Mutating a nanobody against nicotinate nucleotide adenylyltransferase

Our target was nicotinate (nicotinamide) nucleotide adenylyltransferase from Eubacteriales.

Target sequence: MERAIVIIGGSFNPPTIAHMMLAEITKKQISANFVLFVPAKISYMMEWKQYQNSDILSDDIRIQALESMENEWLKIERCELDGIVSGTSYDTLNYIKNKYQTQRVYFAIGSDKLDEIPKWYNSEQLLNENKFIVIQRNNDDIQQLIQDSAFLKLHNESFIICDESDDSTQQISSTKVREAMDKGDYDEIKEMVPDSVYQIITNNIDIQKQDE

Starting nanobody, numbered sequentially along the chain: QVQLVETGGGLVQTGGSLRLSCKASGRTFNILLMGWFRQAPGKERDFVAKINWSRGRTTYADSVKGRFTISRDNASNMVYLLMNNLKPEDTAVYYCAALDEDDIGSGEGAFRTYWGQGTQVTVSS

Structure prediction before any mutation:
Amino acid sequence: MERAIVIIGGSFNPPTIAHMMLAEITKKQISANFVLFVPAKISYMMEWKQYQNSDILSDDIRIQALESMENEWLKIERCELDGIVSGTSYDTLNYIKNKYQTQRVYFAIGSDKLDEIPKWYNSEQLLNENKFIVIQRNNDDIQQLIQDSAFLKLHNESFIICDESDDSTQQISSTKVREAMDKGDYDEIKEMVPDSVYQIITNNIDIQKQDE
Amino acid sequence: QVQLVETGGGLVQTGGSLRLSCKASGRTFNILLMGWFRQAPGKERDFVAKINWSRGRTTYADSVKGRFTISRDNASNMVYLLMNNLKPEDTAVYYCAALDEDDIGSGEGAFRTYWGQGTQVTVSS
Repeated sequence: MERAIVIIGGSFNPPTIAHMMLAEITKKQISANFVLFVPAKISYMMEWKQYQNSDILSDDIRIQALESMENEWLKIERCELDGIVSGTSYDTLNYIKNKYQTQRVYFAIGSDKLDEIPKWYNSEQLLNENKFIVIQRNNDDIQQLIQDSAFLKLHNESFIICDESDDSTQQISSTKVREAMDKGDYDEIKEMVPDSVYQIITNNIDIQKQDE
Repeated sequence: QVQLVETGGGLVQTGGSLRLSCKASGRTFNILLMGWFRQAPGKERDFVAKINWSRGRTTYADSVKGRFTISRDNASNMVYLLMNNLKPEDTAVYYCAALDEDDIGSGEGAFRTYWGQGTQVTVSS
């Protein structure tokens, strides 16, 4: 039987307990063998001149944090970060199917992304060839959102609505972690990230303060 | 999707002042940075100024430091560039830019720069 893989894209700036819970929930939803975190490439450094910014963790810090979360079923796929693929979802999913030798890949997205899908590269073929796990955000009625879109409605069978949510992590976000880092609120940071990530992040607060 | 609309460009004499405005709309709650870039004819697009959206920390290109001021209004999703003591070498198309982040279950464009259409600033001698 081919391995089943959940793909979770994101900035992971930094990764949080909410990312871990999303991995667990989506793995359970489709009985996947593995979950892959696919960190996005930061191209802003070339355009913005300076990337050493408290709102944007460096690639090295993000990768260290992500690697610290790896286990038997959660792995980091660097194809976007390393520039191996274009960064479109179509190219990323095709790369992963080839690398992991399986057609059973499931792309996890928040419901707030549904209205963007028609604008994604090669979106018609992307939906024809792949399954999407949709996680509720903002109390969205996911089925209604799909039915209200002529494009998404035609591809209703490509969507799997995730049954579970974890209300305890709804208040956790990378933005809130970065705000706590700015304030030096170590207790708040600790509550929002895995312990291994906490160690990495708090070490880098000290480094960033020295560089300012 | 973030949309950026610039206003405030125009013609001004050397030593004059202009204030550029940029309104961000769409899904704006994950903006990390906003800023201004400029492109003179025949040249590459150059960084002018940026502001951290949450902290408000500012950074300026050396050529404009002390003359230009970037500011923001988070409630209205506005960023501004006040340009004082303008020089002919400041003549360019000025672009508003936003660096956006998708944090959880994101699709394409997790780190993506959105650009406005640009506004012309011409500084006459």

All structures and effects on binding here came from computer prediction, and none was measured in a laboratory.

We began with Phe29→Ser in the nanobody's CDR1, and predicted binding was stronger, making this mutant the current lead. The phenylalanine had no lasting contact, and the serine only grazed the target's Thr175. Over in CDR3, though, Asp103 gained a salt bridge to the target's Arg137, and Ile104 settled against the target's Ile109. The benefit may therefore have been indirect.

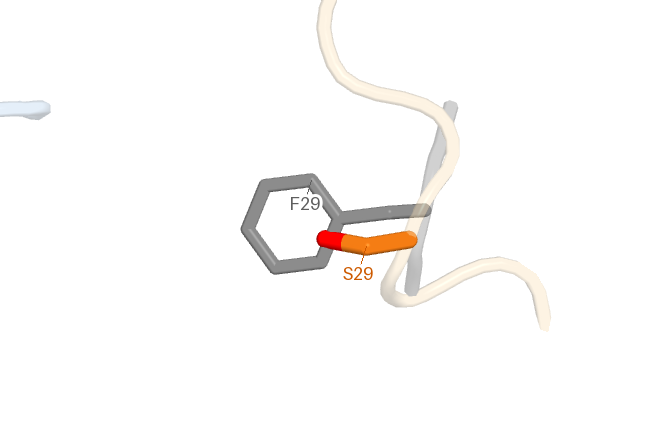
Phe29→Ser, with no target residue near enough to draw, in the close-up colors of gray for the old side chain, orange for the new and blue for the target. These views use one predicted model apiece and draw its polar contacts as dashes; a bond that most other predictions lack is treated as absent in the text.

Thr59→Leu, in CDR2, was predicted to be tolerated, and the current lead stayed. The threonine had brushed the target's Gln50, whereas leucine rested against its Tyr51. A hydrocarbon side chain suits an aromatic neighbor, but the nanobody's Ser54 lost a hydrogen bond to the target's Asp55, perhaps cancelling any gain.

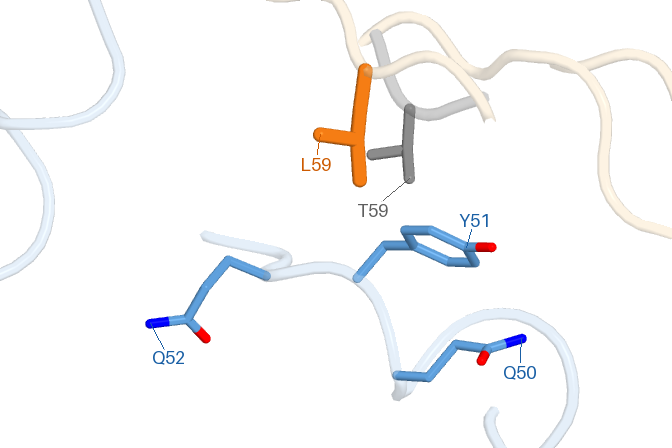
Thr59→Leu beside target Gln50, Tyr51 and Gln52.

Phe111→Tyr and Arg112→Lys, together in CDR3, were computed to be unfavorable. The phenylalanine had nestled among the target's Ser11, Ala40, Ile42, Met45, Ile56 and Arg62, and tyrosine kept only Ser11 and Ile56. Neither residue at 112 made steady contact. A hydroxyl fitting poorly into a largely nonpolar pocket was a plausible cause, although the pair was never separated.

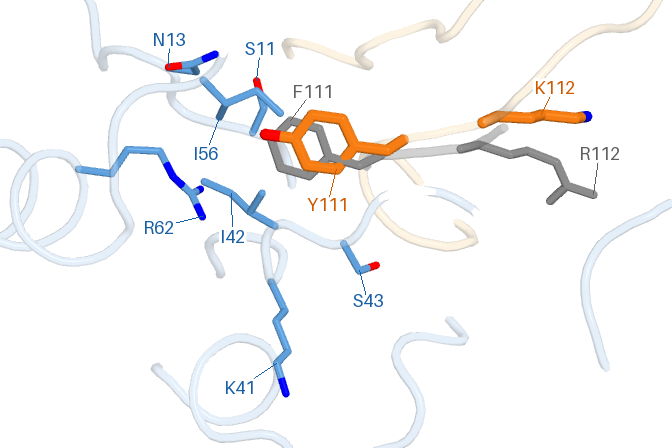
Phe111→Tyr and Arg112→Lys, with target residues including Ser11, Ile42, Ile56 and Arg62.

With Leu33→Gly in CDR1, predicted binding was weaker. Leucine had lain against the target's Trp48, and glycine, having no side chain, reached nothing. Other nanobody residues picked up the target's Tyr51, but that apparently did not make up for the missing hydrophobic surface.

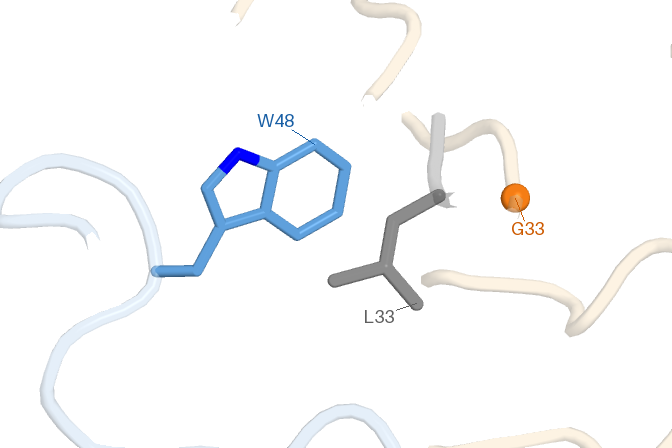
Leu33→Gly next to target Trp48.

Next came Leu32→Phe in CDR1 with Arg57→Ser in CDR2, a combination predicted to be damaging. The phenylalanine kept leucine's contacts with the target's Asp55 and Ile56 and extended to Arg178. The serine gave up arginine's contact with the target's Glu212 and merely skimmed Asp55. Removing a positive charge near acidic residues may have hurt, but the larger ring could also have been responsible.

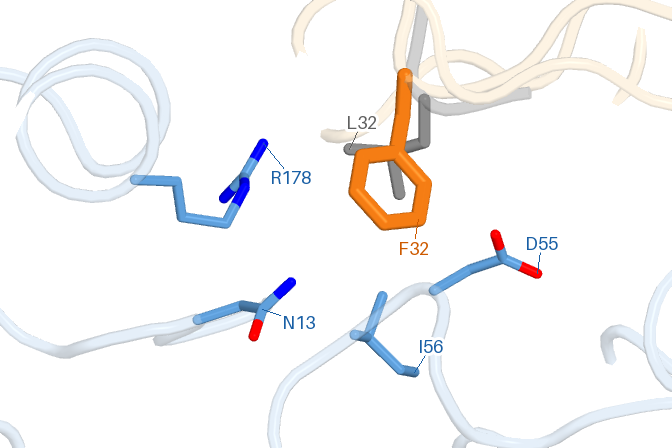
Leu32→Phe with target Asn13, Asp55, Ile56 and Arg178.

Ser106→Thr with Gly107→Asp, both in CDR3, left predicted binding about the same and were not kept. Threonine fitted against the target's Gly10 and Ala40, where serine had made only glancing contacts nearby. Aspartate hydrogen-bonded to the target's Ser89, whose backbone the glycine had already engaged, and leaned on Trp120. However, the nanobody's Asp102 lost its backbone pairing with the target's Ser11, so the loop seemed to trade one attachment for another.

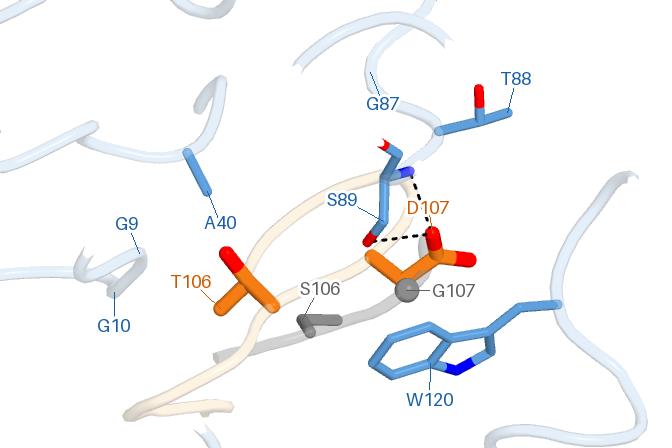
Ser106→Thr and Gly107→Asp among target residues including Gly10, Ala40, Ser89 and Trp120.

For Thr59→Ile in CDR2 plus Phe111→Pro in CDR3, predicted binding was weaker. Isoleucine moved from threonine's light touch on the target's Gln50 to Tyr51, much as the tolerated leucine had. Proline retained only the target's Ile42 from the phenylalanine's pocket, and nearby CDR3 hydrogen bonds to the target's Ser11 and Asn13 disappeared. That pointed to position 111, though without isolating it.

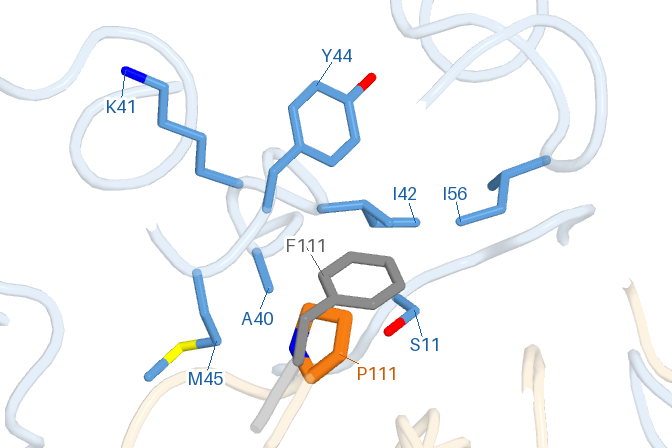
Phe111→Pro with target residues including Ser11, Ala40, Ile42, Met45 and Ile56.

Thr113→Pro in CDR3 was predicted to be tolerated, leaving the current lead in place. Threonine had both touched and hydrogen-bonded to the target's Trp48. Proline cannot donate a hydrogen bond and lay against the target's Met45 instead, which suggested that this particular bond was dispensable.

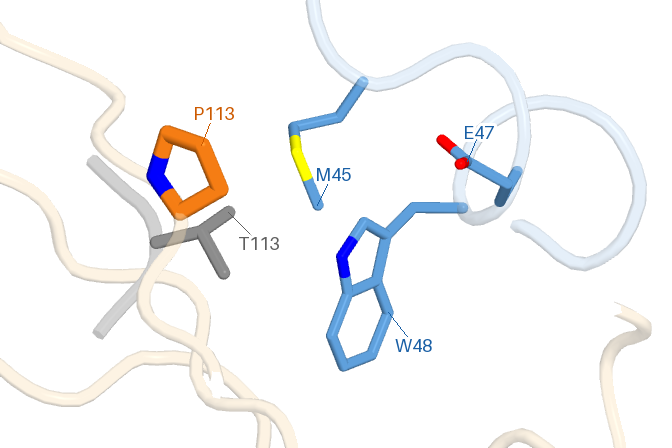
Thr113→Pro near target Met45, Glu47 and Trp48.

Arg57→Lys in CDR2 made no real difference to predicted binding and was set aside. Like arginine, lysine lay along the target's Glu212, and it added a hydrogen bond to the backbone of Asp211. Either long, positive side chain appeared to suit this acidic stretch.

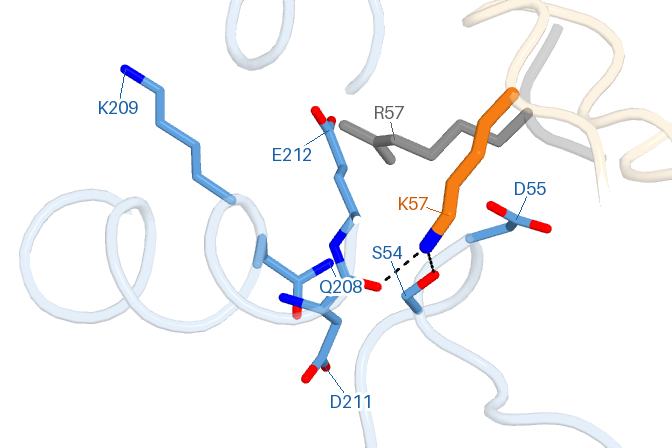
Arg57→Lys with target residues including Asp55, Asp211 and Glu212.

Gly35→Asn, in CDR1, was computed to be favorable and became the current lead. Glycine had scarcely reached the target's Trp48, while the asparagine amide hydrogen-bonded to its Tyr44. Around it, the nanobody's Leu33 exchanged the target's Trp48 for Asp55, and framework residues Phe37 and Phe47 gained the target's Met45 and Tyr51, respectively. Both the new bond and this repacking could have contributed.

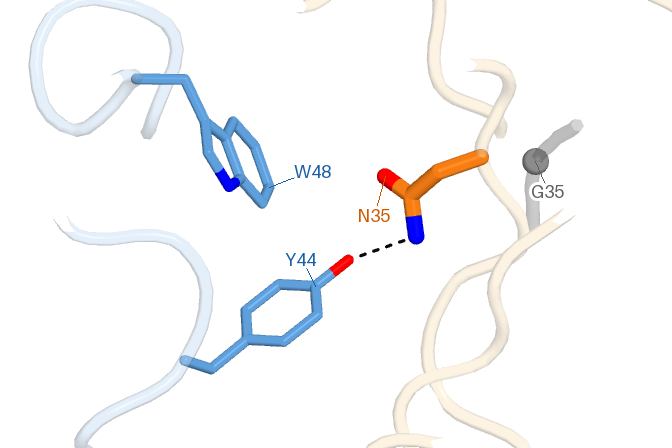
Gly35→Asn beside target Tyr44 and Trp48.

When Arg55→Lys in CDR2 was combined with Thr113→Lys in CDR3, predicted binding was much weaker. Lysine 55 kept arginine's salt bridges to the target's Asp55 and Asp182, but no longer touched Glu179. Lysine 113 pressed on the target's Tyr44, which threonine had only brushed. Elsewhere, CDR2 lost hydrogen bonds, and the nanobody's Asp102 came near the like-charged Asp112 of the target. The trouble seemed widespread and could not be assigned to either mutation.

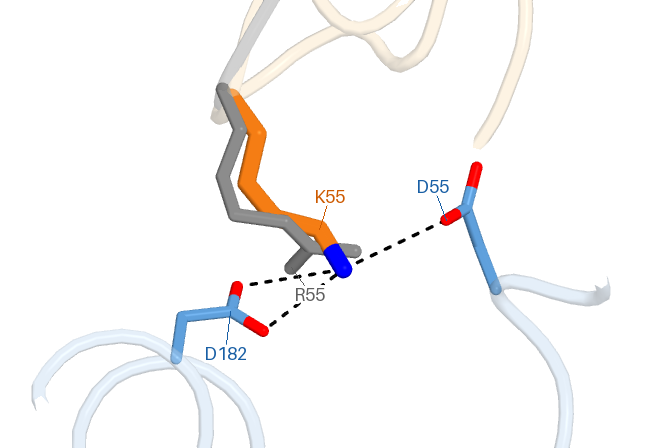
Arg55→Lys with target Asp55 and Asp182, the old nanobody overlaid on the new pose.

The pairing of Arg55→Leu in CDR2 and Glu101→Lys in CDR3 was computed to be unfavorable. Leucine still touched the target's Glu179 and Asp182 but could not form arginine's salt bridges. Glutamate 101 had hydrogen-bonded to the target's Ser11 and Asn13 and paired with its Arg178, whereas lysine held only a backbone bond to Ser11. Reversing a charge beside an arginine was a likely cost, as was putting a greasy side chain among acids.

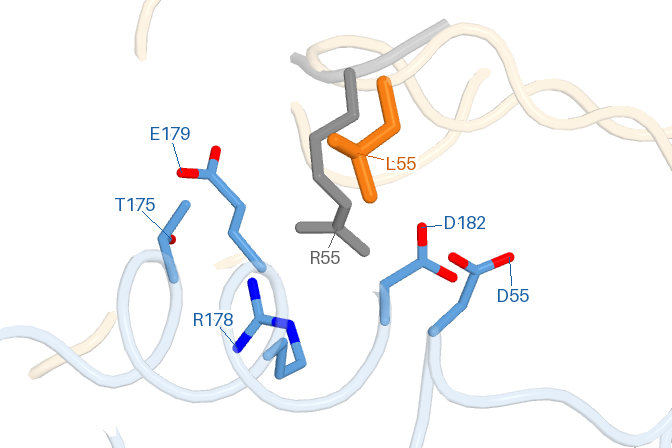
Arg55→Leu with target residues including Asp55, Glu179 and Asp182.

Asn30→Glu in CDR1, accompanied by Gly107→Asp in CDR3, was predicted to be damaging. Position 30 swapped a faint contact with the target's Lys113 for an equally faint one with Arg137. The aspartate again added contacts with the target's Ser89 side chain and Trp120. Meanwhile, the nanobody's Arg27 lost a salt bridge to the target's Glu116, and some framework packing went too. The aspartate had been tolerated in different company, and the local contacts did not explain this result.

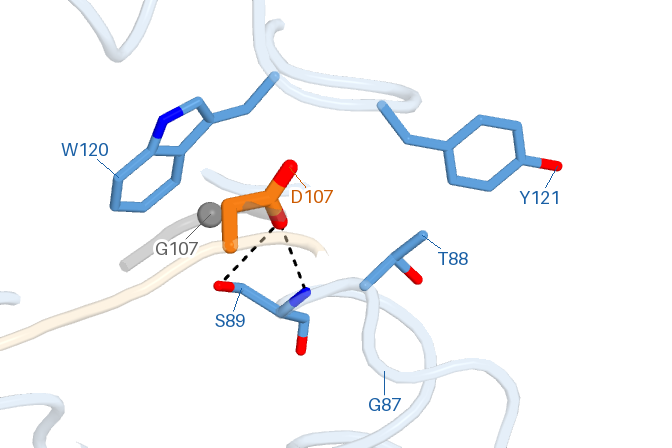
Gly107→Asp with target residues including Gly87, Ser89 and Trp120.

Leu33→Lys in CDR1 was predicted to be severely damaging. Leucine had sat against the target's Asp55 and Ile56, while lysine turned toward Trp48 and Asn53, with no salt bridge to offset its charge. The nanobody's Phe37 and Phe47 both came away from the target's Trp48. Taken with the glycine mutant, this suggested that position 33 needed nonpolar bulk.

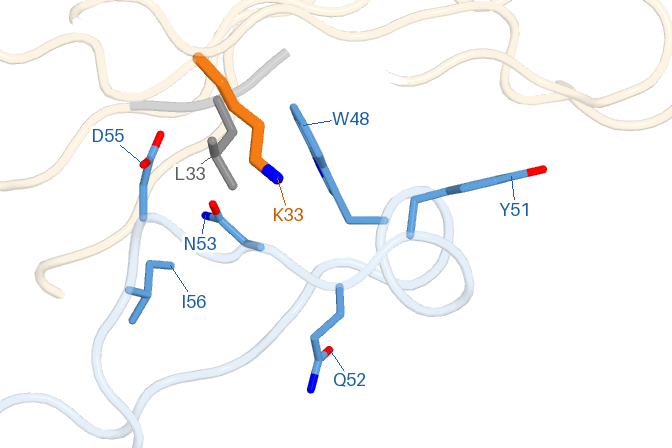
Leu33→Lys among target residues including Trp48, Asn53, Asp55 and Ile56.

With Arg55→Ser in CDR2 and Ala98→Met in CDR3, predicted binding was much stronger, and this mutant became the current lead. Serine replaced arginine's salt bridges with a hydrogen bond to the target's Asp182, and the neighboring Arg57 gained one to the target's Gln52. Neither alanine nor methionine at 98 made steady contact. A small polar residue may have let CDR2 settle better, or methionine may have supported CDR3 from within, but we could not divide the credit.

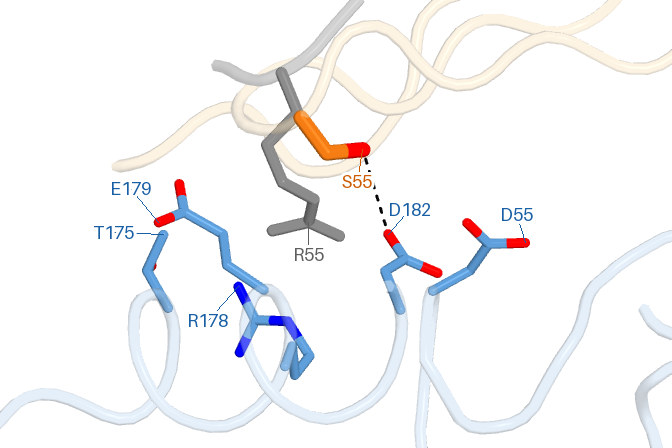
Arg55→Ser with target residues including Asp55, Glu179 and Asp182.

Gly105→Leu and Ala110→Gly, both in CDR3, were computed to be highly unfavorable. Leucine preserved glycine's backbone bond to the target's Gly9 and added contacts with Leu22, Ala108, Ile109, Gly110 and Ile135. Losing the methyl at 110 loosened the fit against the target's Gly10 and Ser11, and CDR2 lost its bonds to the target's Asp182 and Gln52. The leucine's extra contacts may have reflected crowding, although the new glycine could also have unsettled the loop.

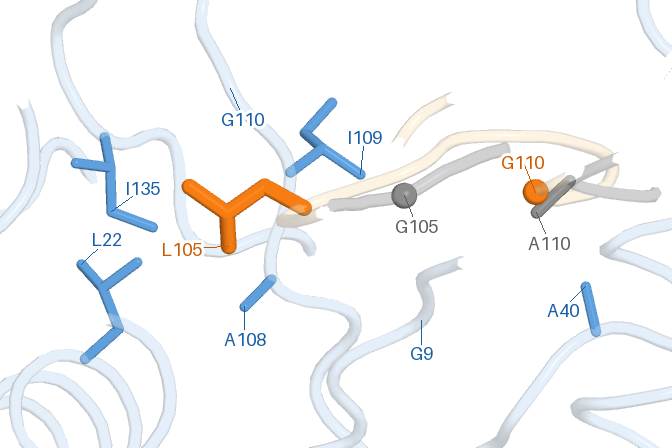
Gly105→Leu and Ala110→Gly with target residues including Gly9, Leu22, Ala40 and Ile135.

Asn30→Ile in CDR1 with Leu99→Phe in CDR3 was predicted to be advantageous, and both joined the current lead. Isoleucine gave up asparagine's hydrogen bond to the target's Thr175, only grazing it and Arg178. At 99, leucine's contacts with the target's Trp48 and Ile56 gave way to a ring against Met45, Met46 and Tyr51, while the nanobody's Phe37 and Phe47 regained the target's Met45 and Trp48, respectively. Aromatic rings sit well against methionine and tyrosine, making phenylalanine the likelier contributor, though it was not tried alone.

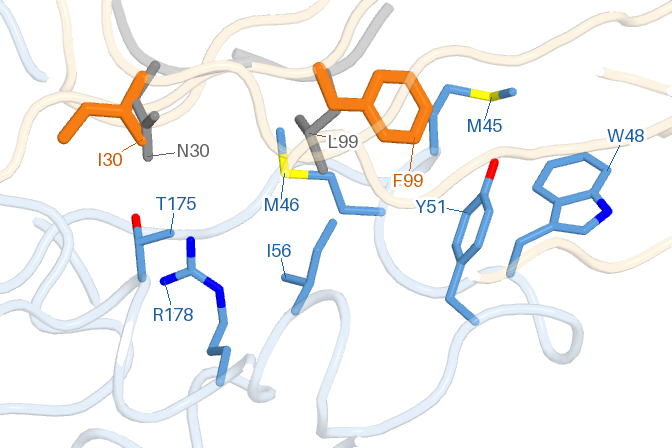
Asn30→Ile and Leu99→Phe with target residues including Met45, Met46, Tyr51 and Thr175.

That mutant was the best overall, carrying Phe29→Ser, Asn30→Ile, Gly35→Asn, Arg55→Ser, Ala98→Met and Leu99→Phe. Its predicted binding was much stronger than that of the starting nanobody, and its interface was modelled with confidence.

Final sequence: QVQLVETGGGLVQTGGSLRLSCKASGRTSIILLMNWFRQAPGKERDFVAKINWSSGRTTYADSVKGRFTISRDNASNMVYLLMNNLKPEDTAVYYCAMFDEDDIGSGEGAFRTYWGQGTQVTVSS

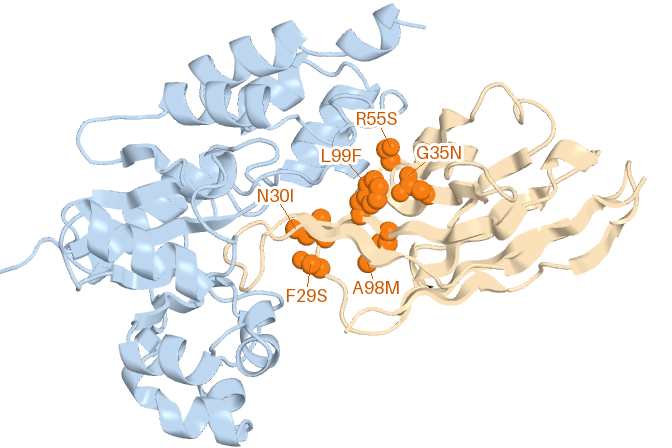
The whole final complex, with the target pale blue, the nanobody pale orange and side chains changed from the start as orange spheres.

So what did this target want? The predictions favored a CDR3 lying closely along the target's Gly9 to Asn13 and holding its Gly87, Ser89 and Gly110 through backbone hydrogen bonds. In that loop, the best design kept acidic Glu101, Asp102 and Asp103 opposite the target's Arg178, Lys113 and Arg137, respectively. It also kept nonpolar Ile104, small Gly105 and Ala110, and Phe111 in the pocket by the target's Ala40 and Ile42.

Against the target's patch of Met45, Met46, Trp48, Tyr51 and Ile56, the predictions favored hydrophobic side chains: Leu33, Phe37, Phe47 and Phe99. The nanobody's Asn35 supplied a hydrogen bond there, finally to the target's Tyr51. Facing the target's acidic Asp55 and Asp182, the favored CDR2 combined a small polar Ser55 with positive Lys50 and Arg57. Serine was preferred to phenylalanine at 29, while leucine at 59 and proline at 113 were merely tolerated.

The clearest changes to avoid were stripping or charging the side chain at nanobody position 33. On the less certain evidence of paired mutations, the predictions also argued against replacing Phe111, reversing the charge at 101, removing it at 57, placing lysines at 55 and 113, or enlarging Gly105 while trimming Ala110.